# A nanobody against a Streptomycetaceae DDE family transposase

The starting design is a nanobody that sits across the strands and C-terminal tail of a DDE family transposase from Streptomycetaceae. Every structure and binding outcome here is predicted, and none is measured.

Target sequence: MFAVELSFTVDRVGVPPSTETVEASVLRNGCGGRTRLEHLRVRRIAQAMFVVAFLAARTAGDASDFARRIGWQVSAELRHLQYIGQRVWTGDDF

Starting nanobody: QVQLQESGGGLVQAGGSLRLSCAASGNSITDYPVGWYRQAPGKEREFVAGIFLRFILYADSVKGRFTISRDNAKNTVYLQMNSLKPEDTAVYYCAARGFGETPRYWGQGTQVTVSS

Modelled complex:
């Protein structure tokens, strides 16, 4: 199991999506393939939105690739939210 | 924000066990990734174990010997240390952080000394 943190910027103008809306979008886009989304937590901090996805994957690279695709799909699906990157958690992330 | 207090350190013989506690106040511990770190004299602080929700990670040097756990009702994270070795001697710190670039909140540290 891997933890991957997705980072988004939230537009200062307009009505950005709620954390619940982002969660639903990640769940919709987290289906299929060999990598499986087990659980997630969404948190907004100021003008950033973070998703920590818990992924059943063979390697960290597979987990990162899967998360990146979700990040782009979520950003394409939801207005006022721009995907900026992902990070697979290591000891430096606690 | 969150404040952390470690306890449970001490002197123990090799092969022995200790349980460290990291009691949190201010905020719920469930909202934070929490890690245990250790620092031996003359060495850099190193990661030992971390927990967030159902995700757990161990350093290779402690895997199979140490167990991290959380009690949400007591707002406390534990580190059960079994089969202790002299190289486990260090000051152990717990830390909590938010997401992104937020700084870690550190405890004061608790000394663990493993005699041969």
């Amino acid at each position: 199991m891997f933890a991957v943190e997705l980072s988004f910027t939230v537009d200062r103008v307009g009505v950005p999506p709620s954390t619940e809306t982002v969660e639903a979008s990640v769940l919709r886009n987290g289906c299929g393939g060999r990598t499986r989304l087990e659980h997630l937590r969404v948190r907004r901090i100021a003008q950033a939105m973070f998703v920590v996805a818990f992924l059943a994957a063979r390697t960290a690279g597979d987990a990162s690739d899967f998360a990146r695709r979700i990040g782009w799909q979520v950003s394409a699906e939801l207005r006022h939210l721009q995907y900026i990157g992902q990070r697979v958690w290591t000891g430096d992330d606690f | 924000q969150v404040q952390l207090q470690e306890s449970g350190g001490g002197l123990v013989q090799a092969g022995g066990s200790l349980r460290l506690s990291c009691a949190a106040s201010g905020n719920s511990i469930t909202d934070y990734p929490v890690g245990w770190y250790r620092q031996a004299p003359g060495k850099e602080r190193e990661f030992v174990a971390g927990i967030f929700l159902r995700f757990i990670l161990y350093a290779d040097s402690v895997k199979g010997r140490f167990t991290i756990s959380r009690d949400n009702a007591k707002n406390t994270v534990y580190l059960q240390m079994n089969s202790l070795k002299p190289e486990d001697t260090a000051v152990y710190y717990c830390a909590a952080r938010g997401f992104g670039e937020t700084p870690r909140y550190w405890g004061q540290g608790t000394q663990v000394t493993v005699s041969s």

Numbering is sequential along each chain and follows no antibody scheme. Residues belong to the nanobody unless marked as the target's.

Phe52 and Phe55 of CDR2 and Phe99 of CDR3 cover a hydrophobic surface that includes target Phe50, Val52, Phe54 and Trp89. Framework Tyr37 and Phe47 join Arg97 and Arg104 around the tail, which ends at target Phe94. Each variant is built on the best design so far, the reference, and compared with it.

## CDR3 and CDR2 on the strands

Phenylalanine in place of Gly100 adds a ring where glycine only grazes target Glu5, Phe50 and Arg87. When you put it into the binder, predicted affinity holds, and the reference stays. The ring lies against target Glu5, Ile45, Phe50 and Val52, but Asp31 and Phe52 give up contacts, which may cancel the gain.

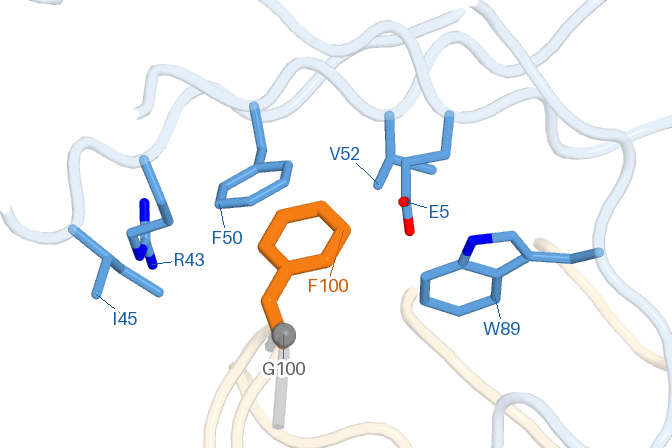
Phenylalanine (orange) in place of Gly100 (gray) near target Glu5, Ile45, Phe50 and Val52 (blue), with the old binder laid onto the new pose. Each close-up shows one of several predicted models, with close polar atoms joined by dashes; some don't hold up in repeat predictions, and the text doesn't count them.

Lysine in place of Phe99 removes a ring resting on target Arg43, Phe50 and Val52. Applied to the reference, it is predicted to disfavor binding. The lysine keeps target Phe50 and forms a salt bridge with target Glu5, but sits near the like charge of target Arg87. The ion pair apparently cannot repay the lost packing.

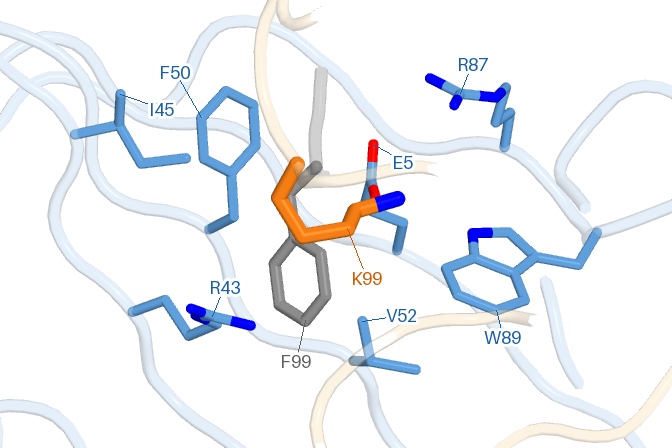
Lysine in place of Phe99, with target Glu5, Phe50 and Arg87.

Tyrosine in place of Phe52 adds a hydroxyl to a ring touching target Arg41, Val52, Phe54 and Trp89. This variant shows better predicted binding and becomes the reference. Tyr52 keeps those partners except target Arg41, while Phe99 now reaches target Trp89. The hydroxyl has no evident bonding partner, so the benefit may come from the neighboring rings settling differently.

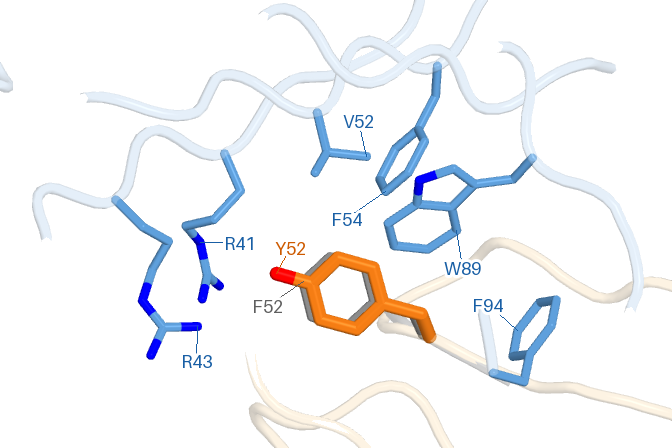
Tyrosine in place of Phe52, with target Arg41, Val52, Phe54 and Trp89.

## Between the strands and the tail

Tyrosine in place of Arg97 comes together with lysine in place of Phe99. In this reference, Arg97 pairs with target Glu5, bonds to the backbone of target Asp93 and touches target Phe94, while Phe99 covers target Arg43, Ile45, Phe50, Val52 and Trp89. The variant performs far worse than the reference in prediction, and cannot be placed reliably on the target. Lys99 was already unfavorable alone, but the share owed to Tyr97 is unknown.

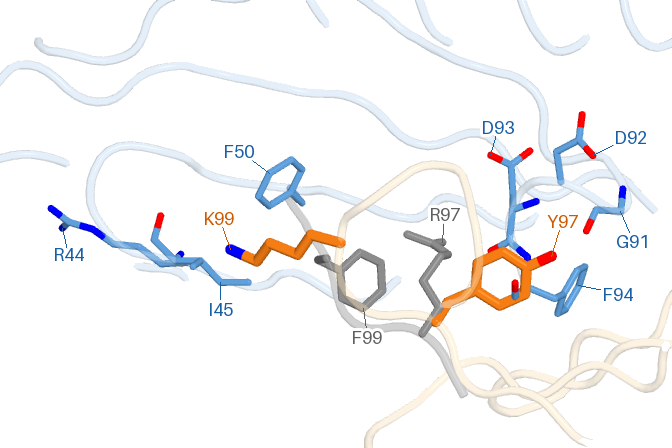
Tyrosine in place of Arg97 and lysine in place of Phe99, laid onto the earlier pose near target Ile45, Phe50, Asp93 and Phe94.

The next variant has arginine in place of Leu57, which leans on target Thr90 and Phe94, and histidine in place of Arg97, the link between target Glu5 and the tail. The pair is expected to weaken binding greatly. No dependable pose emerges. Either a charge beside target Phe94 or the loss of arginine's reach at 97 could be responsible.

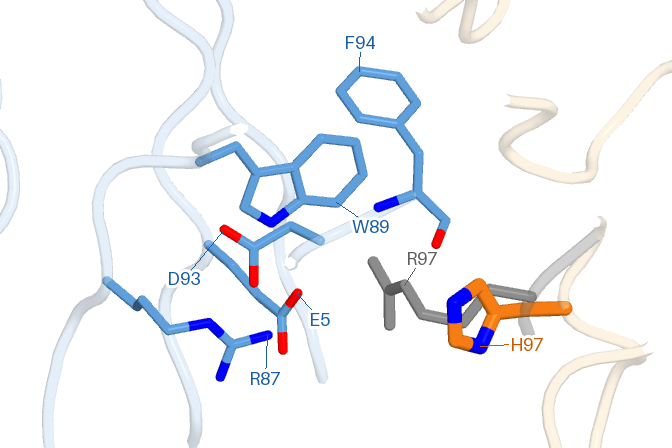
Histidine in place of Arg97, laid onto the earlier pose near target Glu5, Asp93 and Phe94.

Leucine in place of Gly100 enlarges a residue that now just brushes target Phe50. As I read the prediction, this is a loss for binding. Leucine hardly reaches target Ile45, Arg97 loses its salt bridge, and Tyr37 no longer rests on target Phe94. Unlike phenylalanine earlier, it seems to disturb other contacts without offering much in return.

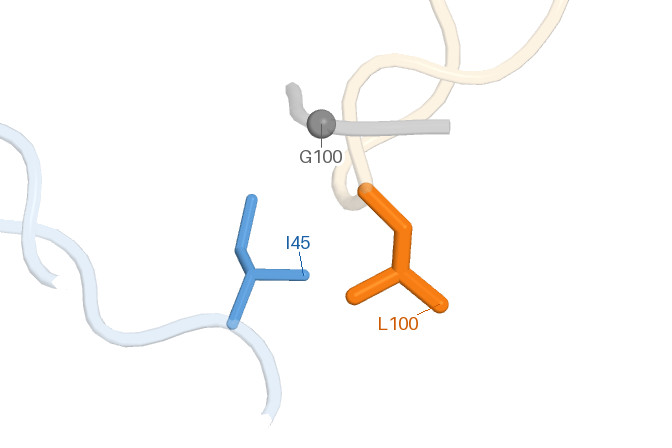
Leucine in place of Gly100 near target Ile45, with the old binder laid onto the new pose.

## CDR2 near the target's N-terminus

Proline in place of Phe55 is combined with glycine in place of Phe99. Phe55 nestles among target Met1, Phe2, Ala3, Phe54, Trp89 and Phe94, and Phe99 covers the patch around target Phe50. The variant shows much poorer predicted binding. Pro55 merely skims target Met1, and Gly99 target Arg43. Ile56 picks up target Ala3, Phe54 and Phe94, apparently too little to replace both rings.

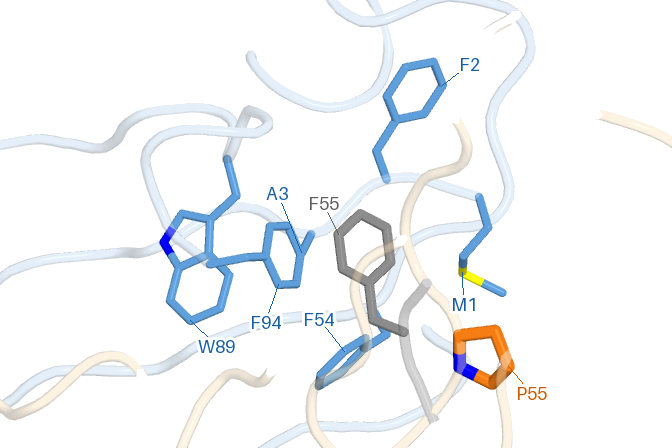
Proline in place of Phe55, with target Met1, Ala3, Phe54 and Phe94.

Valine in place of Phe55 changes only the residue in that N-terminal pocket. Against the target, it is predicted to perform far worse than the reference. Valine reaches just target Ala3 and Phe54, while Asp31, Tyr37 and Tyr52 lose contacts. CDR3 gains some, but a short side chain probably cannot connect the target's N-terminus with its Trp89 and Phe94.

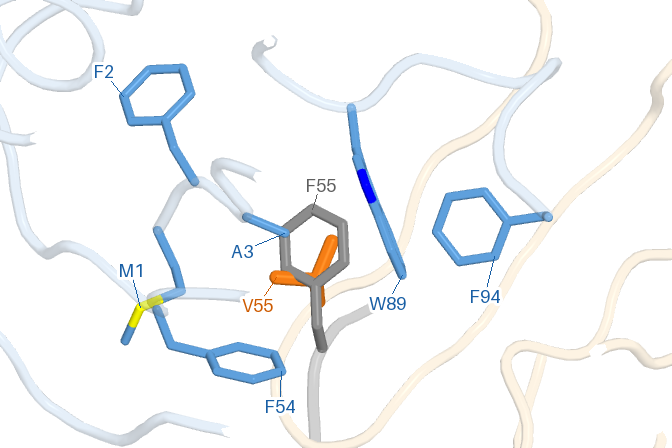
Valine in place of Phe55, with target Ala3, Phe54, Trp89 and Phe94.

Asparagine in place of Arg54, which lies against target His39, accompanies glutamate in place of Phe99 on the patch around target Phe50. Together they are expected to weaken binding. Asn54 only grazes target Met1, and Glu99 finds no lasting partner. A carboxylate seems poorly suited to that hydrophobic surface, although neither mutation is tested alone.

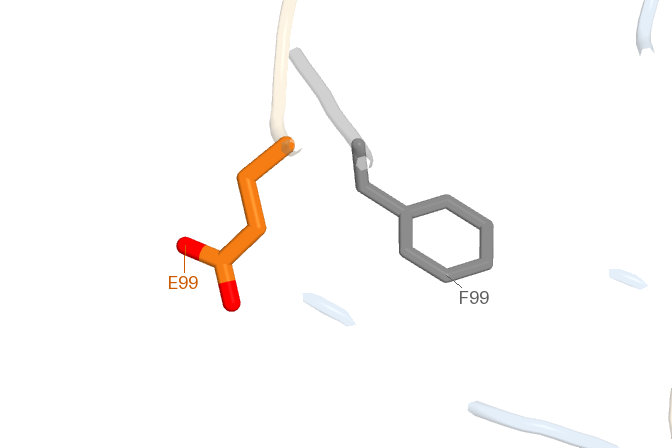
Glutamate in place of Phe99, with the old binder laid onto the new pose and no target residue close enough to draw.

## Around the target's C-terminal phenylalanine

Leucine in place of Gly50 adds bulk where glycine has only a glancing contact with target Phe94. I read this as a large predicted loss for binding. Leucine does meet that ring, but Phe47, Phe55 and Leu57 all lose it, and new backbone hydrogen bonds from CDR3 do not compensate. Glycine probably leaves the room that the ring needs.

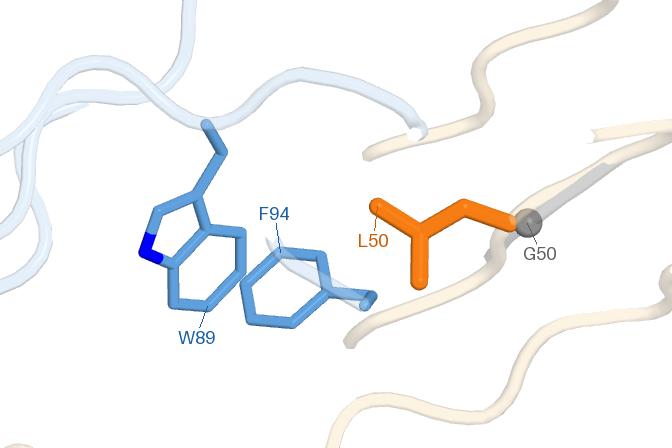
Leucine in place of Gly50, with target Trp89 and Phe94.

Valine in place of Arg104 shortens a side chain that lies along target Phe94 and hydrogen-bonds to the backbone of target Asp92 and Phe94. When you put it in, predicted affinity falls sharply. Valine makes no stable contact, and Arg97 loses its salt bridge to target Glu5. Arginine's length and hydrogen-bond donors likely help hold the acidic tail in place.

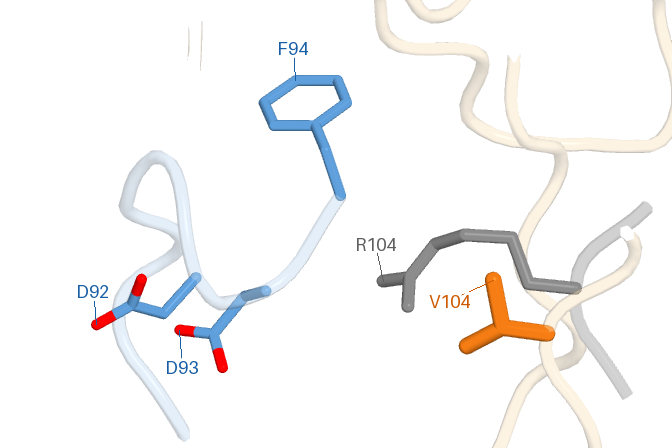
Valine in place of Arg104, with target Asp92, Asp93 and Phe94.

## CDR1, CDR2 and the arginine-bearing strand

Asparagine in place of Leu53 puts an amide where leucine touches target Arg41 and Phe54. Applied to the reference, it disfavors binding in the model. Asn53 keeps target Phe54 and hydrogen-bonds to target His39 and Arg41, while Tyr37 loses its packing against target Phe94. The new bonds may not repay the cost of taking a polar group out of water.

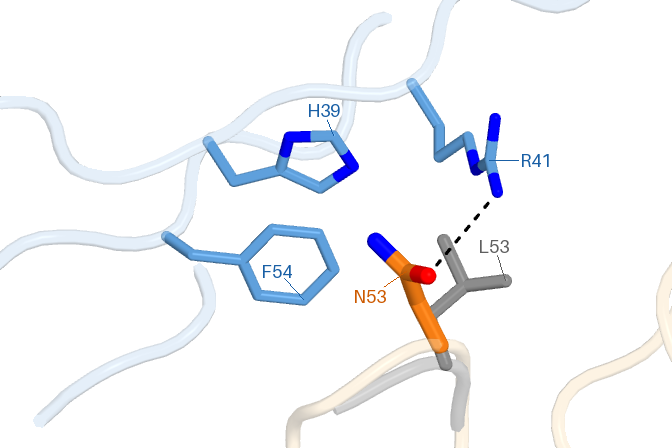
Asparagine in place of Leu53, with target His39, Arg41 and Phe54.

Glycine in place of Asp31 strips the side chain from a residue whose backbone bonds to target Arg43. The variant shows poorer predicted binding. That bond survives, so the contacts do not explain the result. A more flexible loop, or the loss of negative charge near the target's arginines, might contribute.

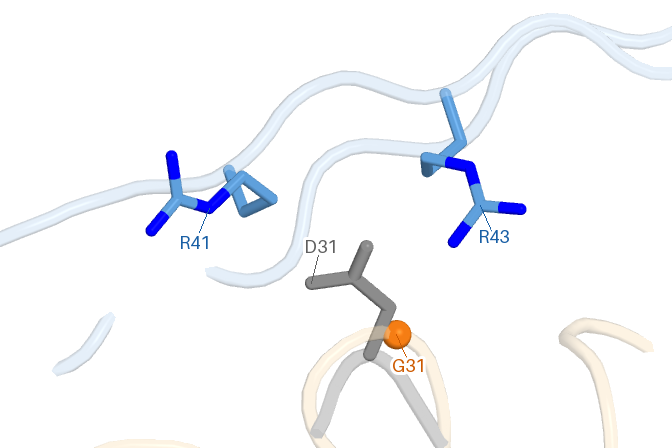
Glycine in place of Asp31, with target Arg41 and Arg43.

Serine in place of Thr30 removes a methyl group from a residue with no persistent target contact. The variant performs better than the reference in prediction and is carried forward. Serine also stays clear of the target, so the contacts offer no explanation.

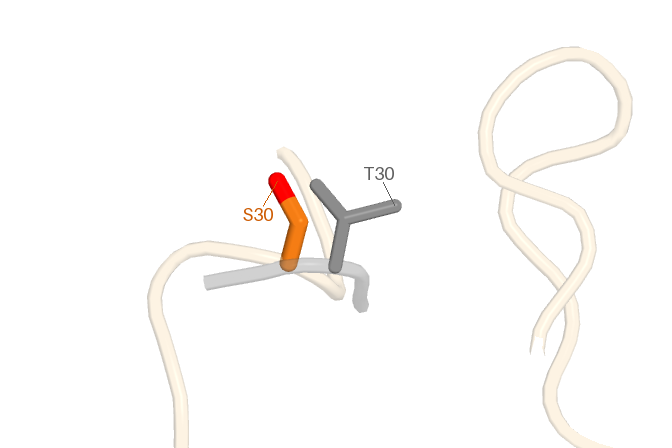
Serine in place of Thr30, with no target residue close enough to draw.

## CDR3 beside target Arg43

Alanine in place of Pro33, which touches target Trp89 and Phe94, comes with leucine in place of Gly98, which has no regular partner. The pair is expected to improve binding, and both join the reference. Ala33 keeps proline's contacts, and Leu98 rests against target Arg43. Phe99 gains target Arg41 and Val42 and a backbone hydrogen bond to target Arg43. Asp31 loses its bond to that arginine, Tyr52 leaves target Val52, and Arg97 loses its salt bridge. CDR3 seems to fit this strand more closely, but neither mutation can take the credit alone.

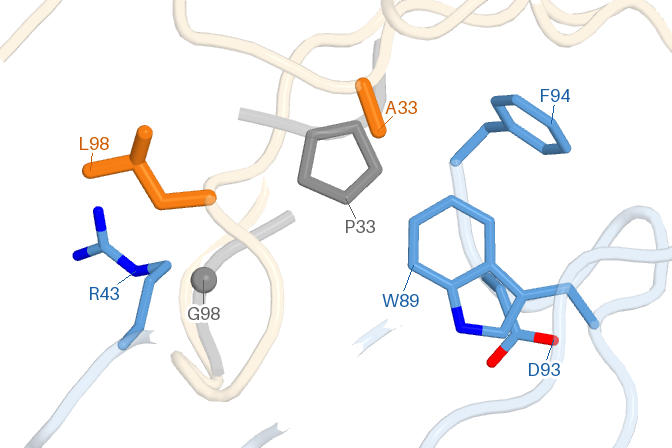
Alanine in place of Pro33 and leucine in place of Gly98, with target Arg43, Trp89 and Phe94.

Leucine in place of Phe55, in the N-terminal pocket, is paired with valine in place of Leu98, against target Arg43. To my eye, the prediction is a loss for binding. Leu55 keeps the pocket contacts except target Met1, and Val98 still meets target Arg43. However, Glu101 loses its salt bridge to that arginine, and Tyr37 loses contacts with the tail. Either smaller side chain could be loosening the fit.

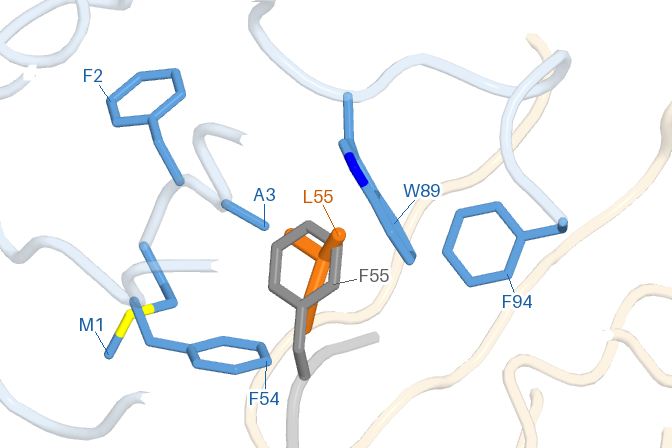
Leucine in place of Phe55, with target Met1, Phe2, Phe54 and Trp89.

Tyrosine in place of Phe99 adds a hydroxyl to a ring now surrounded by target Arg41, Val42, Arg43, Phe50, Val52 and Trp89. When you make this mutation, predicted affinity drops steeply. Tyrosine keeps much of the packing, touches target Glu5 and bonds to the backbone of target Val51, but gives up target Arg41 and Val42. Tyr37 also loses its packing against target Phe94. Accommodating the hydroxyl may displace the ring, though the contacts hardly explain so large a loss.

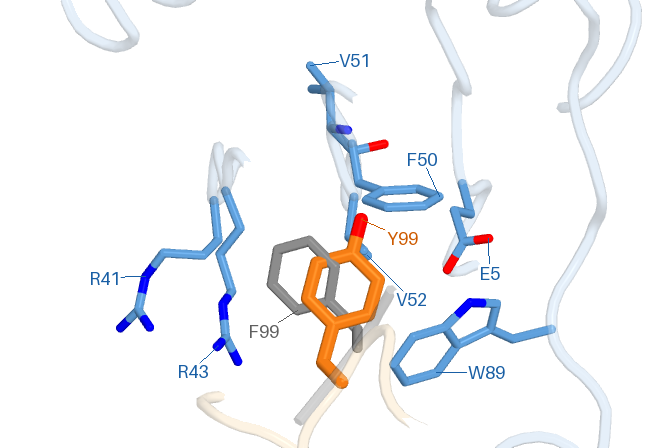
Tyrosine in place of Phe99, with target Glu5, Arg43, Phe50 and Val51.

Phenylalanine in place of Leu98 enlarges the side chain lying against target Arg43. Applied to the reference, it is predicted to be binding-neutral, so leucine stays. The ring adds target Ile45 and Asp31 regains its backbone bond, but Phe99 loses target Val42 and Glu101 its salt bridge. It looks like an even trade.

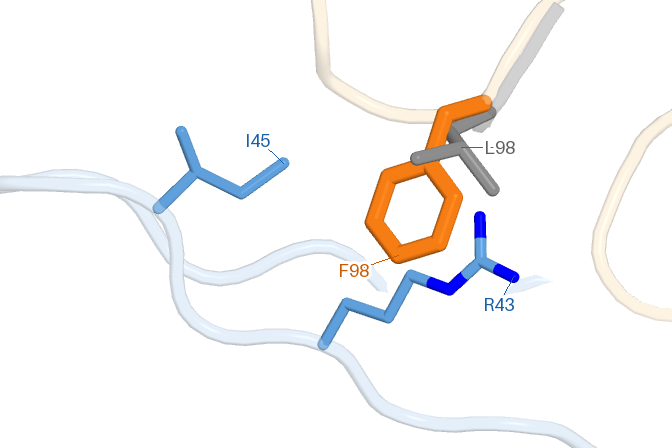
Phenylalanine in place of Leu98, with target Arg43 and Ile45.

## The whole interface

The best design carries serine in place of Thr30, alanine in place of Pro33, tyrosine in place of Phe52 and leucine in place of Gly98. It is predicted to bind far better than the start, with a confidently modelled interface.

Final nanobody: QVQLQESGGGLVQAGGSLRLSCAASGNSISDYAVGWYRQAPGKEREFVAGIYLRFILYADSVKGRFTISRDNAKNTVYLQMNSLKPEDTAVYYCAARLFGETPRYWGQGTQVTVSS

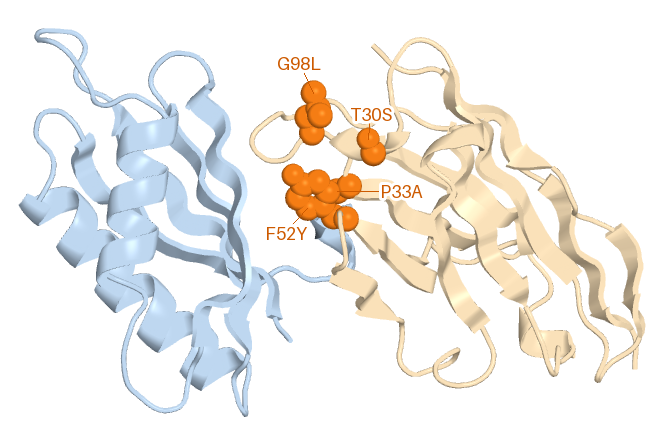
The final complex, with the target pale blue, the binder pale orange and the side chains that differ from the start as orange spheres.

On the target's strands, the predictions favor close hydrophobic packing: phenylalanine at 55 and 99, tyrosine at 52 and leucine at 53. Leucine or phenylalanine suits 98 alongside Ala33. Around the tail, they favor keeping Arg104 for its backbone hydrogen bonds and Gly50 to leave room for target Phe94. Tyr37, Phe47, Leu57 and Arg97 complete that cradle, though none is varied alone. Ser30 and Asp31 are preferred for reasons the contacts leave open.

The predictions argue against shrinking 55 or 104, filling the space at 50, placing leucine at 100, or giving 99 a charge or a hydroxyl. At 53 and 99, they favor a well-fitted nonpolar side chain even over one that makes a new hydrogen bond or salt bridge.